# Nanobody mutations against prophage PssSM-02

The target is a protein of prophage PssSM-02, from Gammaproteobacteria.

Target sequence: MKATNTAEFISELNAGVFANQIGHALSEVAAGVVDNKKVGTVTLTFTLKQIADSHQVTVNHKLAYKVPTKRGSRSEDTTLDTPMHVGSGGRLTLFPETPHADQMFSRDEGPIHAKS

Starting nanobody, numbered sequentially along the chain: QVQLVESGGGLVQAGGSLRLSCAASGSISSINAMGWYRQAPGKQRELVAAITSRGYAIYADSVKGRFTISRGNAKNTVYLQMNSLSVEDTAVYYCAAPSLKRLSGSSASYYDYYWGQGTQVTVSS

Here is the predicted structure of the unmutated complex.
Amino acid sequence: MKATNTAEFISELNAGVFANQIGHALSEVAAGVVDNKKVGTVTLTFTLKQIADSHQVTVNHKLAYKVPTKRGSRSEDTTLDTPMHVGSGGRLTLFPETPHADQMFSRDEGPIHAKS
Amino acid sequence: QVQLVESGGGLVQAGGSLRLSCAASGSISSINAMGWYRQAPGKQRELVAAITSRGYAIYADSVKGRFTISRGNAKNTVYLQMNSLSVEDTAVYYCAAPSLKRLSGSSASYYDYYWGQGTQVTVSS
Repeated sequence: MKATNTAEFISELNAGVFANQIGHALSEVAAGVVDNKKVGTVTLTFTLKQIADSHQVTVNHKLAYKVPTKRGSRSEDTTLDTPMHVGSGGRLTLFPETPHADQMFSRDEGPIHAKS
Repeated sequence: QVQLVESGGGLVQAGGSLRLSCAASGSISSINAMGWYRQAPGKQRELVAAITSRGYAIYADSVKGRFTISRGNAKNTVYLQMNSLSVEDTAVYYCAAPSLKRLSGSSASYYDYYWGQGTQVTVSS
């Protein structure tokens, strides 16, 4: 049973926007570090919460970064939620590997209620 | 209110190639990823490949190196190039796209899926 594929997981969050934001943040921080000879940081925080009694979780993904500047630092935070399927072994995916397997698990917990 | 229509299936000899297409129509501005599933007779439907609107592609282990998923430029079309086909690739291939739905009585959202009707791929030995 494979663990979550990190590269795929990051690329699936917010349709790939999160992956691009990480790249931008890393470059901006790196430039600030070199330009100002000060430490910078990039922090990723993932918080998972089950969606009702389903086999989906909300992945809250936060990107926080601190760019050193000549007189101090500049910080930015972004956060967003992306639902993800939880498969066998806890593997997180946007597209479940076997959609019927997910239905089998949710049958014991009842159907997911859609808000219209 | 999104429709997905597959095309490009057919009969091919083992070792051959096929290219599948999936076109999305309707309220397509909300479609941020599309994928291909397949279902052989008596088997569960399984993920083959998927691609995000930013071009990030993923593949099932059984098709890596043989299949390539791609997007049409500025179109809501995805393609599945299938090379080195074998009898085990025989299946109905379905296009899928996630639909973001809001959970009743909650601020939470979850994914359900739009599905195409499928296109048959048959690989003969």

All structures and binding effects are computed, and would need experiments to confirm them.

## 1. Ser109Pro

Binder Ser109, in CDR3, grazes target Ile51, Thr58 and Pro83. Predicted affinity is essentially unchanged, and the starting design remains the parent sequence. Proline also only brushes target Ile51 and Pro83, suggesting a peripheral position.

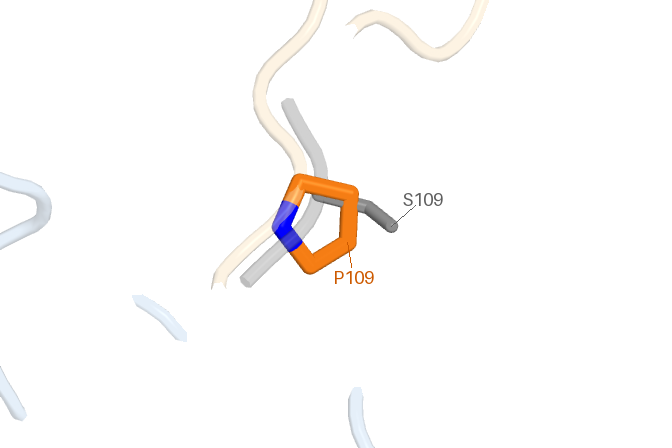
Ser109Pro, with the old side chain gray and the new one orange; target residues, blue in close-ups, are too distant to appear here. Dashes in these pictures mark polar contacts in a single prediction; only those that persist from model to model count as bonds in the text.

## 2. Arg102Lys/Ser106Val

Neither CDR3 residue makes a lasting target contact. The candidate is level by the score and is not kept. Both replacements stay unengaged, which may explain the result, although the pose shifts and binder Leu103 meets target Phe105.

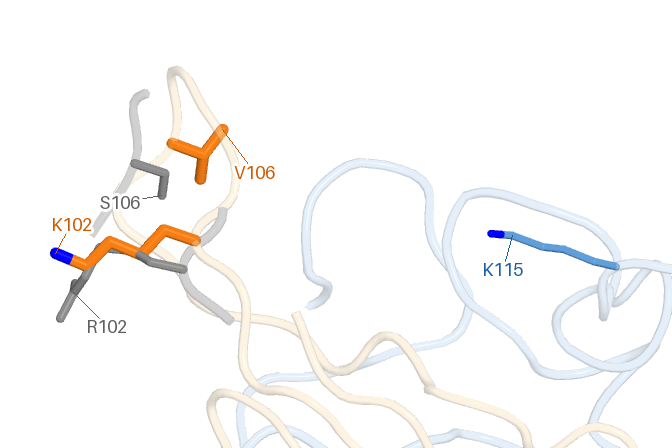
Arg102Lys/Ser106Val, with target Lys115.

## 3. Tyr56Thr/Leu103Gln

CDR2 Tyr56 lies against target Ser11 and Gly16, while CDR3 Leu103 skims target Ile51, Ala52 and His113. Predicted binding is about the same, so the parent sequence stands. Both positions lose their contacts, but a shifted pose brings binder Thr52 against target Glu12, possibly compensating.

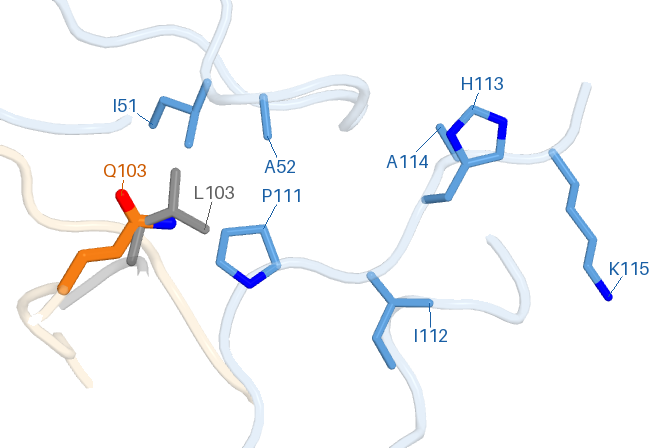
Leu103Gln, with target Ile51, Ala52 and Pro111 through Lys115.

## 4. Arg54Leu/Ile58Thr

In CDR2, Arg54 contacts target Gly16 and Ile58 contacts target Glu8. The pair is predicted to strengthen binding and is carried forward. The new residues keep the same partners, so contacts do not explain the gain. Leucine may better suit the uncharged target surface around Gly16, but neither mutation is tested alone.

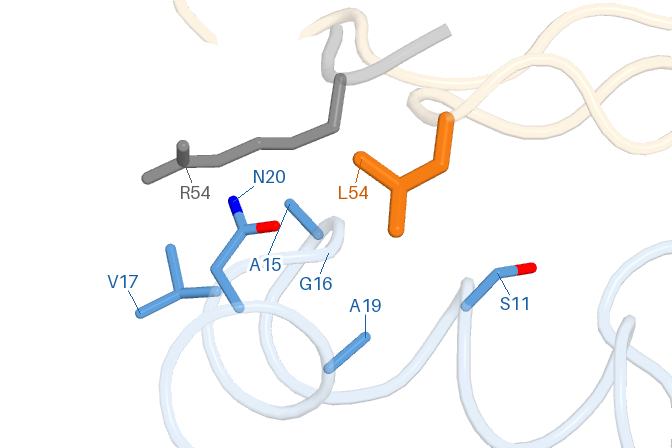
Arg54Leu, with target Ser11, Ala15, Gly16, Val17, Ala19 and Asn20.

## 5. Thr52Lys/Ser109Trp

CDR2 Thr52 lightly touches target Ser11 and Glu12, as binder Ser109 does target Ile51 and Pro83. The candidate is a comparable predicted binder and is set aside. Lys52 forms salt bridges with target Glu8 and Glu12, while Trp109 remains marginal. The cost of stripping water from these charges may cancel their attraction.

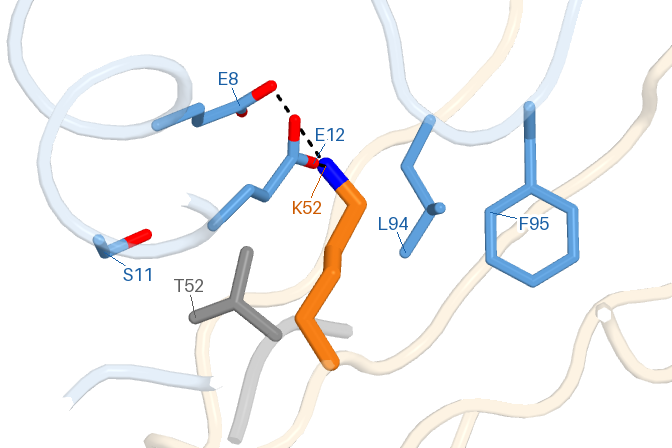
Thr52Lys, with target Glu8, Ser11, Glu12, Leu94 and Phe95.

## 6. Pro98Ala

Pro98, near the start of CDR3, rests against target Phe95. Predicted affinity is much higher, and this candidate becomes the parent sequence. Alanine keeps that contact, binder Ala33 reaches target Leu94, and binder Tyr56 reaches target Ala19, although binder Tyr113 loses its hydrogen bond and packing with target His85. A smaller residue without proline's backbone constraint may let the nanobody settle more closely around the target ring.

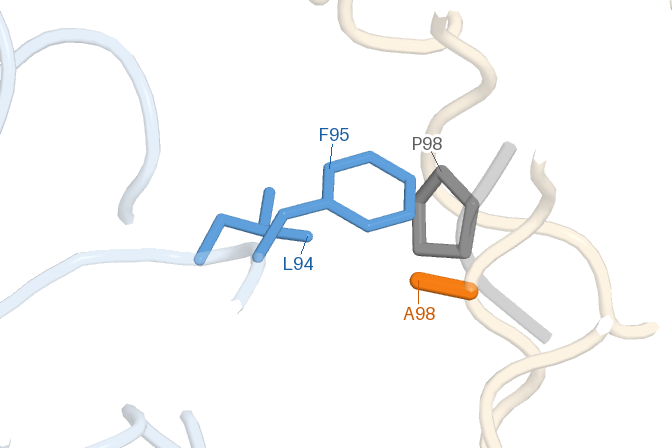
Pro98Ala, with target Leu94 and Phe95.

## 7. Ser53Ile

CDR2 Ser53 makes only glancing contact with target Ala15. The mutation is predicted to weaken binding greatly and is dropped. Isoleucine adds no packing, and neighbouring Leu54 loses contact with target Ala15. In CDR3, Tyr110 leaves target Ile51 and Tyr111 loses its backbone hydrogen bond to target Gln56, though Tyr113 regains its bond to target His85. The branched side chain may disturb how both loops sit.

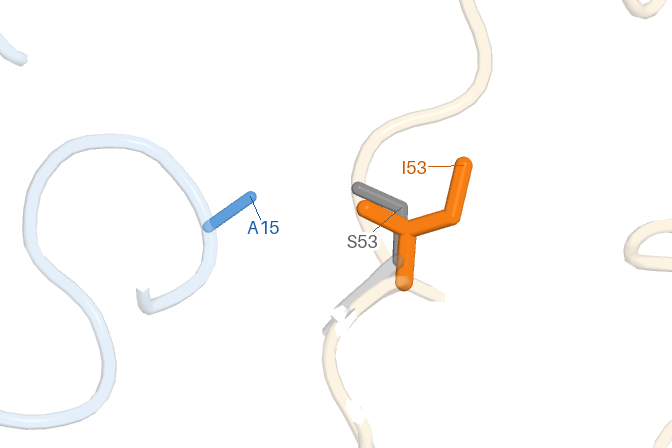
Ser53Ile, with target Ala15.

## 8. Thr52Ala/Leu54Met

Binder Thr52 now contacts target Glu12 and Ala15, and binder Leu54 covers target Ala15 through Val17. Both hydrogen-bond to the Ala15 backbone. The candidate is far inferior by the score and is not kept. Ala52 only grazes target Ser11 and Glu12, while Met54 lies on target Ser11, Gly16 and Ala19. Both hydrogen bonds disappear, and binder Tyr56 loses target Gly16, Ala19 and Asn20. This disrupted CDR2 network is a likely cause, though the mutations cannot be separated.

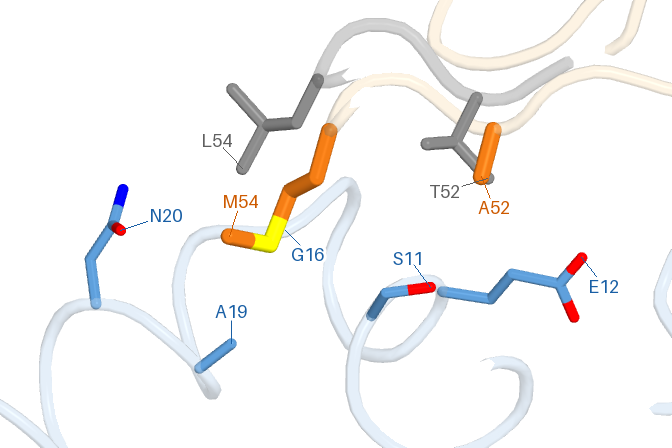
Thr52Ala/Leu54Met, with the old binder overlaid on the new pose beside target Ser11, Glu12, Gly16, Ala19 and Asn20.

## 9. Leu54Gln/Tyr113Asp

Binder Leu54 covers target Ala15 through Val17. CDR3 Tyr113 contacts target Leu94, Phe95, Pro96 and Met104, and hydrogen-bonds to the target backbone at Leu94 and Phe105. Predicted affinity is much lower, and the parent sequence is retained. Gln54 touches only target Ala15, Asp113 only bonds to target His85, and binder Leu47 separates from target Glu97. The polar replacements probably sacrifice too much hydrophobic packing.

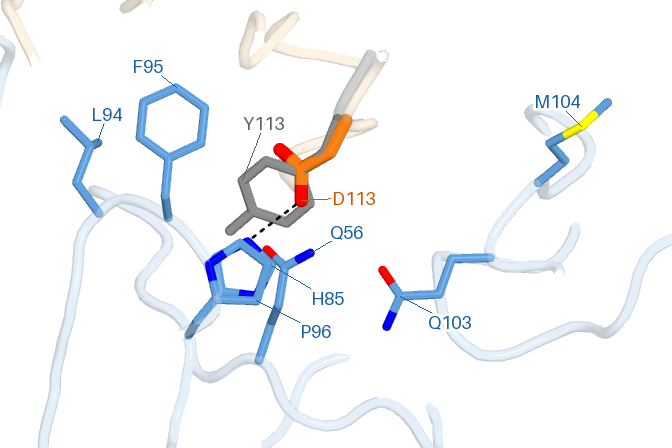
Tyr113Asp, with target Gln56, His85, Leu94, Phe95, Pro96, Gln103 and Met104.

## 10. Asn32Gln/Asp112Ala

CDR1 Asn32 sits against target Ala15, and CDR3 Asp112 against target Phe105. This candidate is a better predicted binder and becomes the parent sequence. Gln32 merely brushes target Asn14 and Ala15, and Ala112 has no stable partner, but binder Tyr111 gains a hydrogen bond to the backbone of target Pro83. That bond may contribute, as may removing a negative charge near target Asp108 and Glu109. Neither mutation can be credited alone.

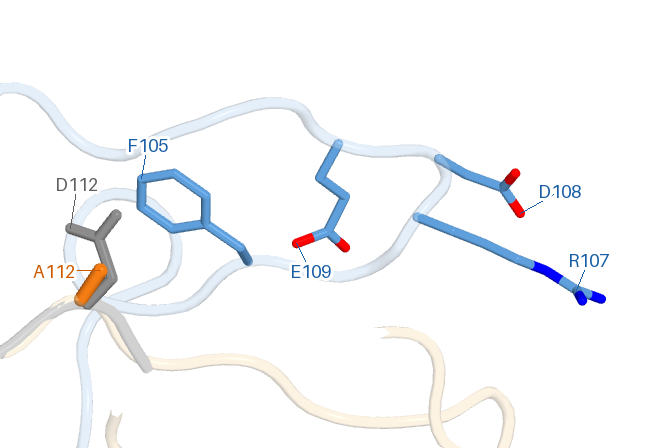
Asp112Ala, with target Phe105, Arg107, Asp108 and Glu109.

## 11. Ala98Met

Binder Ala98 abuts target Phe95. Methionine is predicted to weaken binding sharply, so alanine stays. The complex cannot be modelled reliably, leaving the new contacts unknown. Since alanine outperforms both proline and methionine, space here is probably tight.

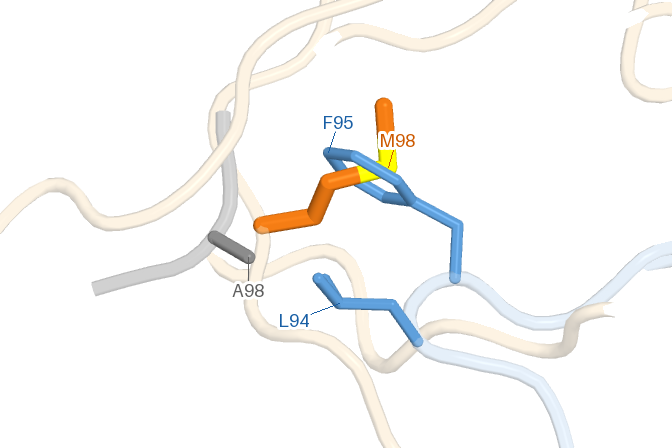
Ala98Met, overlaid on the earlier design's pose, with target Leu94 and Phe95.

## 12. Gly35Tyr

CDR1 Gly35 is just within reach of target Phe95. The candidate is a far poorer predicted binder and is discarded. No dependable binding geometry emerges. A plausible reason is that tyrosine fills space that glycine leaves for the target ring.

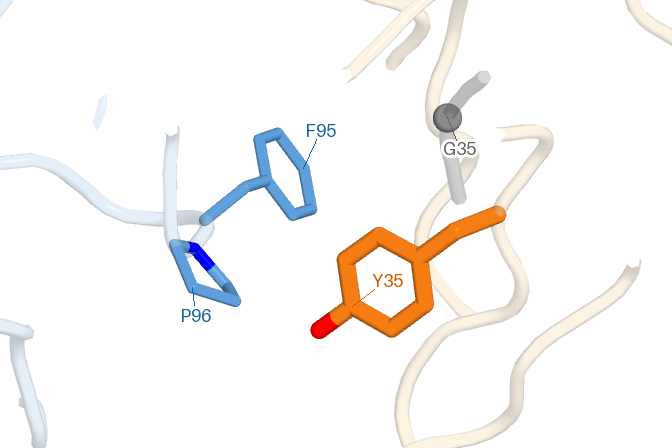
Gly35Tyr, with target Phe95 and Pro96.

## 13. Ala33Tyr/Ala96Phe

CDR1 Ala33 contacts target Leu94 and Phe95, and CDR3 Ala96 also meets that phenylalanine. The pair is greatly inferior by the score and is not adopted. Tyr33 retains only target Phe95, and Phe96 finds no lasting contact. Binder Trp115 gains packing with target Gln103 and Phe105, but binder Tyr37, Thr52 and Leu54 each lose an interaction. The added rings probably crowd the pocket and displace the target.

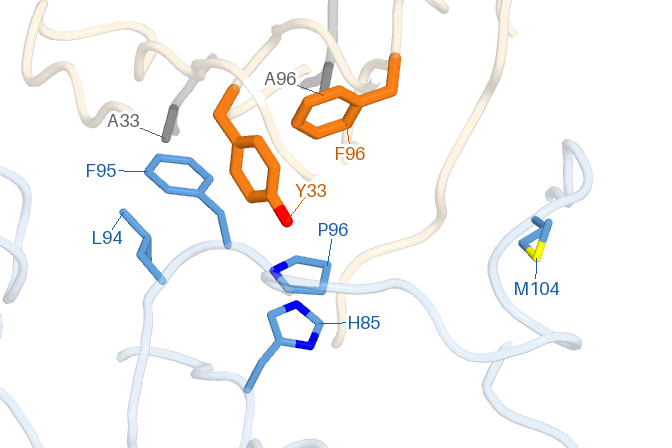
Ala33Tyr/Ala96Phe, with target His85, Leu94, Phe95, Pro96 and Met104.

## 14. Ala33Val/Leu103Thr

Binder Ala33 touches target Leu94 and Phe95, while binder Leu103 now rests on target Ala114. Predicted affinity is far lower, leaving the parent sequence in place. Val33 keeps both partners, but Thr103 only skims target Ile51. Binder Leu54 and Tyr111 lose their hydrogen bonds to target Ala15 and Pro83, respectively, and binder Tyr56 leaves target Ala19. Valine's extra bulk, the lost leucine packing, or both may be responsible.

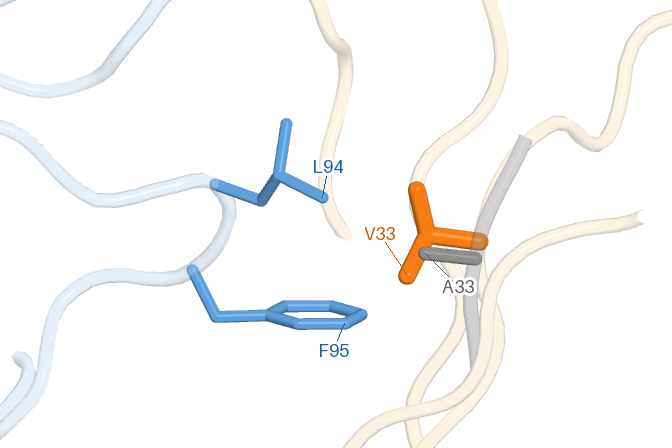
Ala33Val, with target Leu94 and Phe95.

## 15. Tyr111Phe/Tyr113Arg

Binder Tyr111 lies on target Pro83 and Leu94 and hydrogen-bonds to target Gln56 and Pro83. Binder Tyr113 contacts target Phe95, Pro96, Gln103 and Met104, and bonds to target Leu94 and Phe105. The mutations are predicted to weaken binding greatly and are not kept. Phe111, lacking the hydroxyl, loses only the Pro83 hydrogen bond. Arg113 keeps just the Leu94 bond and Pro96 contact. Losses at either position could account for the decline.

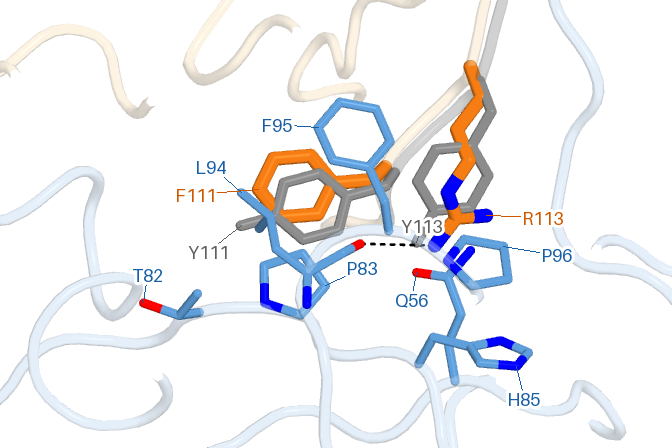
Tyr111Phe/Tyr113Arg, with target Gln56, Thr82, Pro83, His85, Leu94, Phe95 and Pro96.

## Final design and target preferences

The best design is candidate 10, which carries Asn32Gln/Arg54Leu/Ile58Thr/Pro98Ala/Asp112Ala. It is far superior to the start by the score, and its interface is modelled with confidence.

Final sequence: QVQLVESGGGLVQAGGSLRLSCAASGSISSIQAMGWYRQAPGKQRELVAAITSLGYATYADSVKGRFTISRGNAKNTVYLQMNSLSVEDTAVYYCAAASLKRLSGSSASYYAYYWGQGTQVTVSS

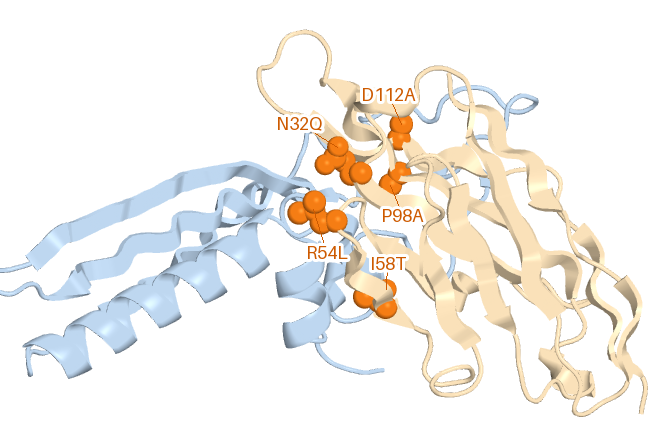
The final complex, with the target pale blue, the binder pale orange and side chains that differ from the start as orange spheres.

The predictions favor a pocket for target Phe95 lined by small binder residues, Ala33, Gly35, Ala50, Ala96 and Ala98, alongside framework Tyr37 and Leu47. Alanine at position 98 is the only gain traced to a single mutation. Every candidate that enlarges position 33, 35, 96 or 98 is a much poorer predicted binder.

In CDR2, they favor Thr52 and Leu54 hydrogen-bonded to the backbone of target Ala15, with serine rather than isoleucine between them. In CDR3, they favor Tyr111 and Tyr113, which combine aromatic packing with hydrogen bonds to the target backbone. Apart from position 53, this evidence comes from paired mutations.

New salt bridges from binder position 52 and substitutions at peripheral positions 102, 106 and 109 bring no predicted gain in the combinations tried. The changes to avoid, by these predictions, are added bulk around target Phe95 and replacements that give up the surrounding hydrophobic packing and backbone hydrogen bonds.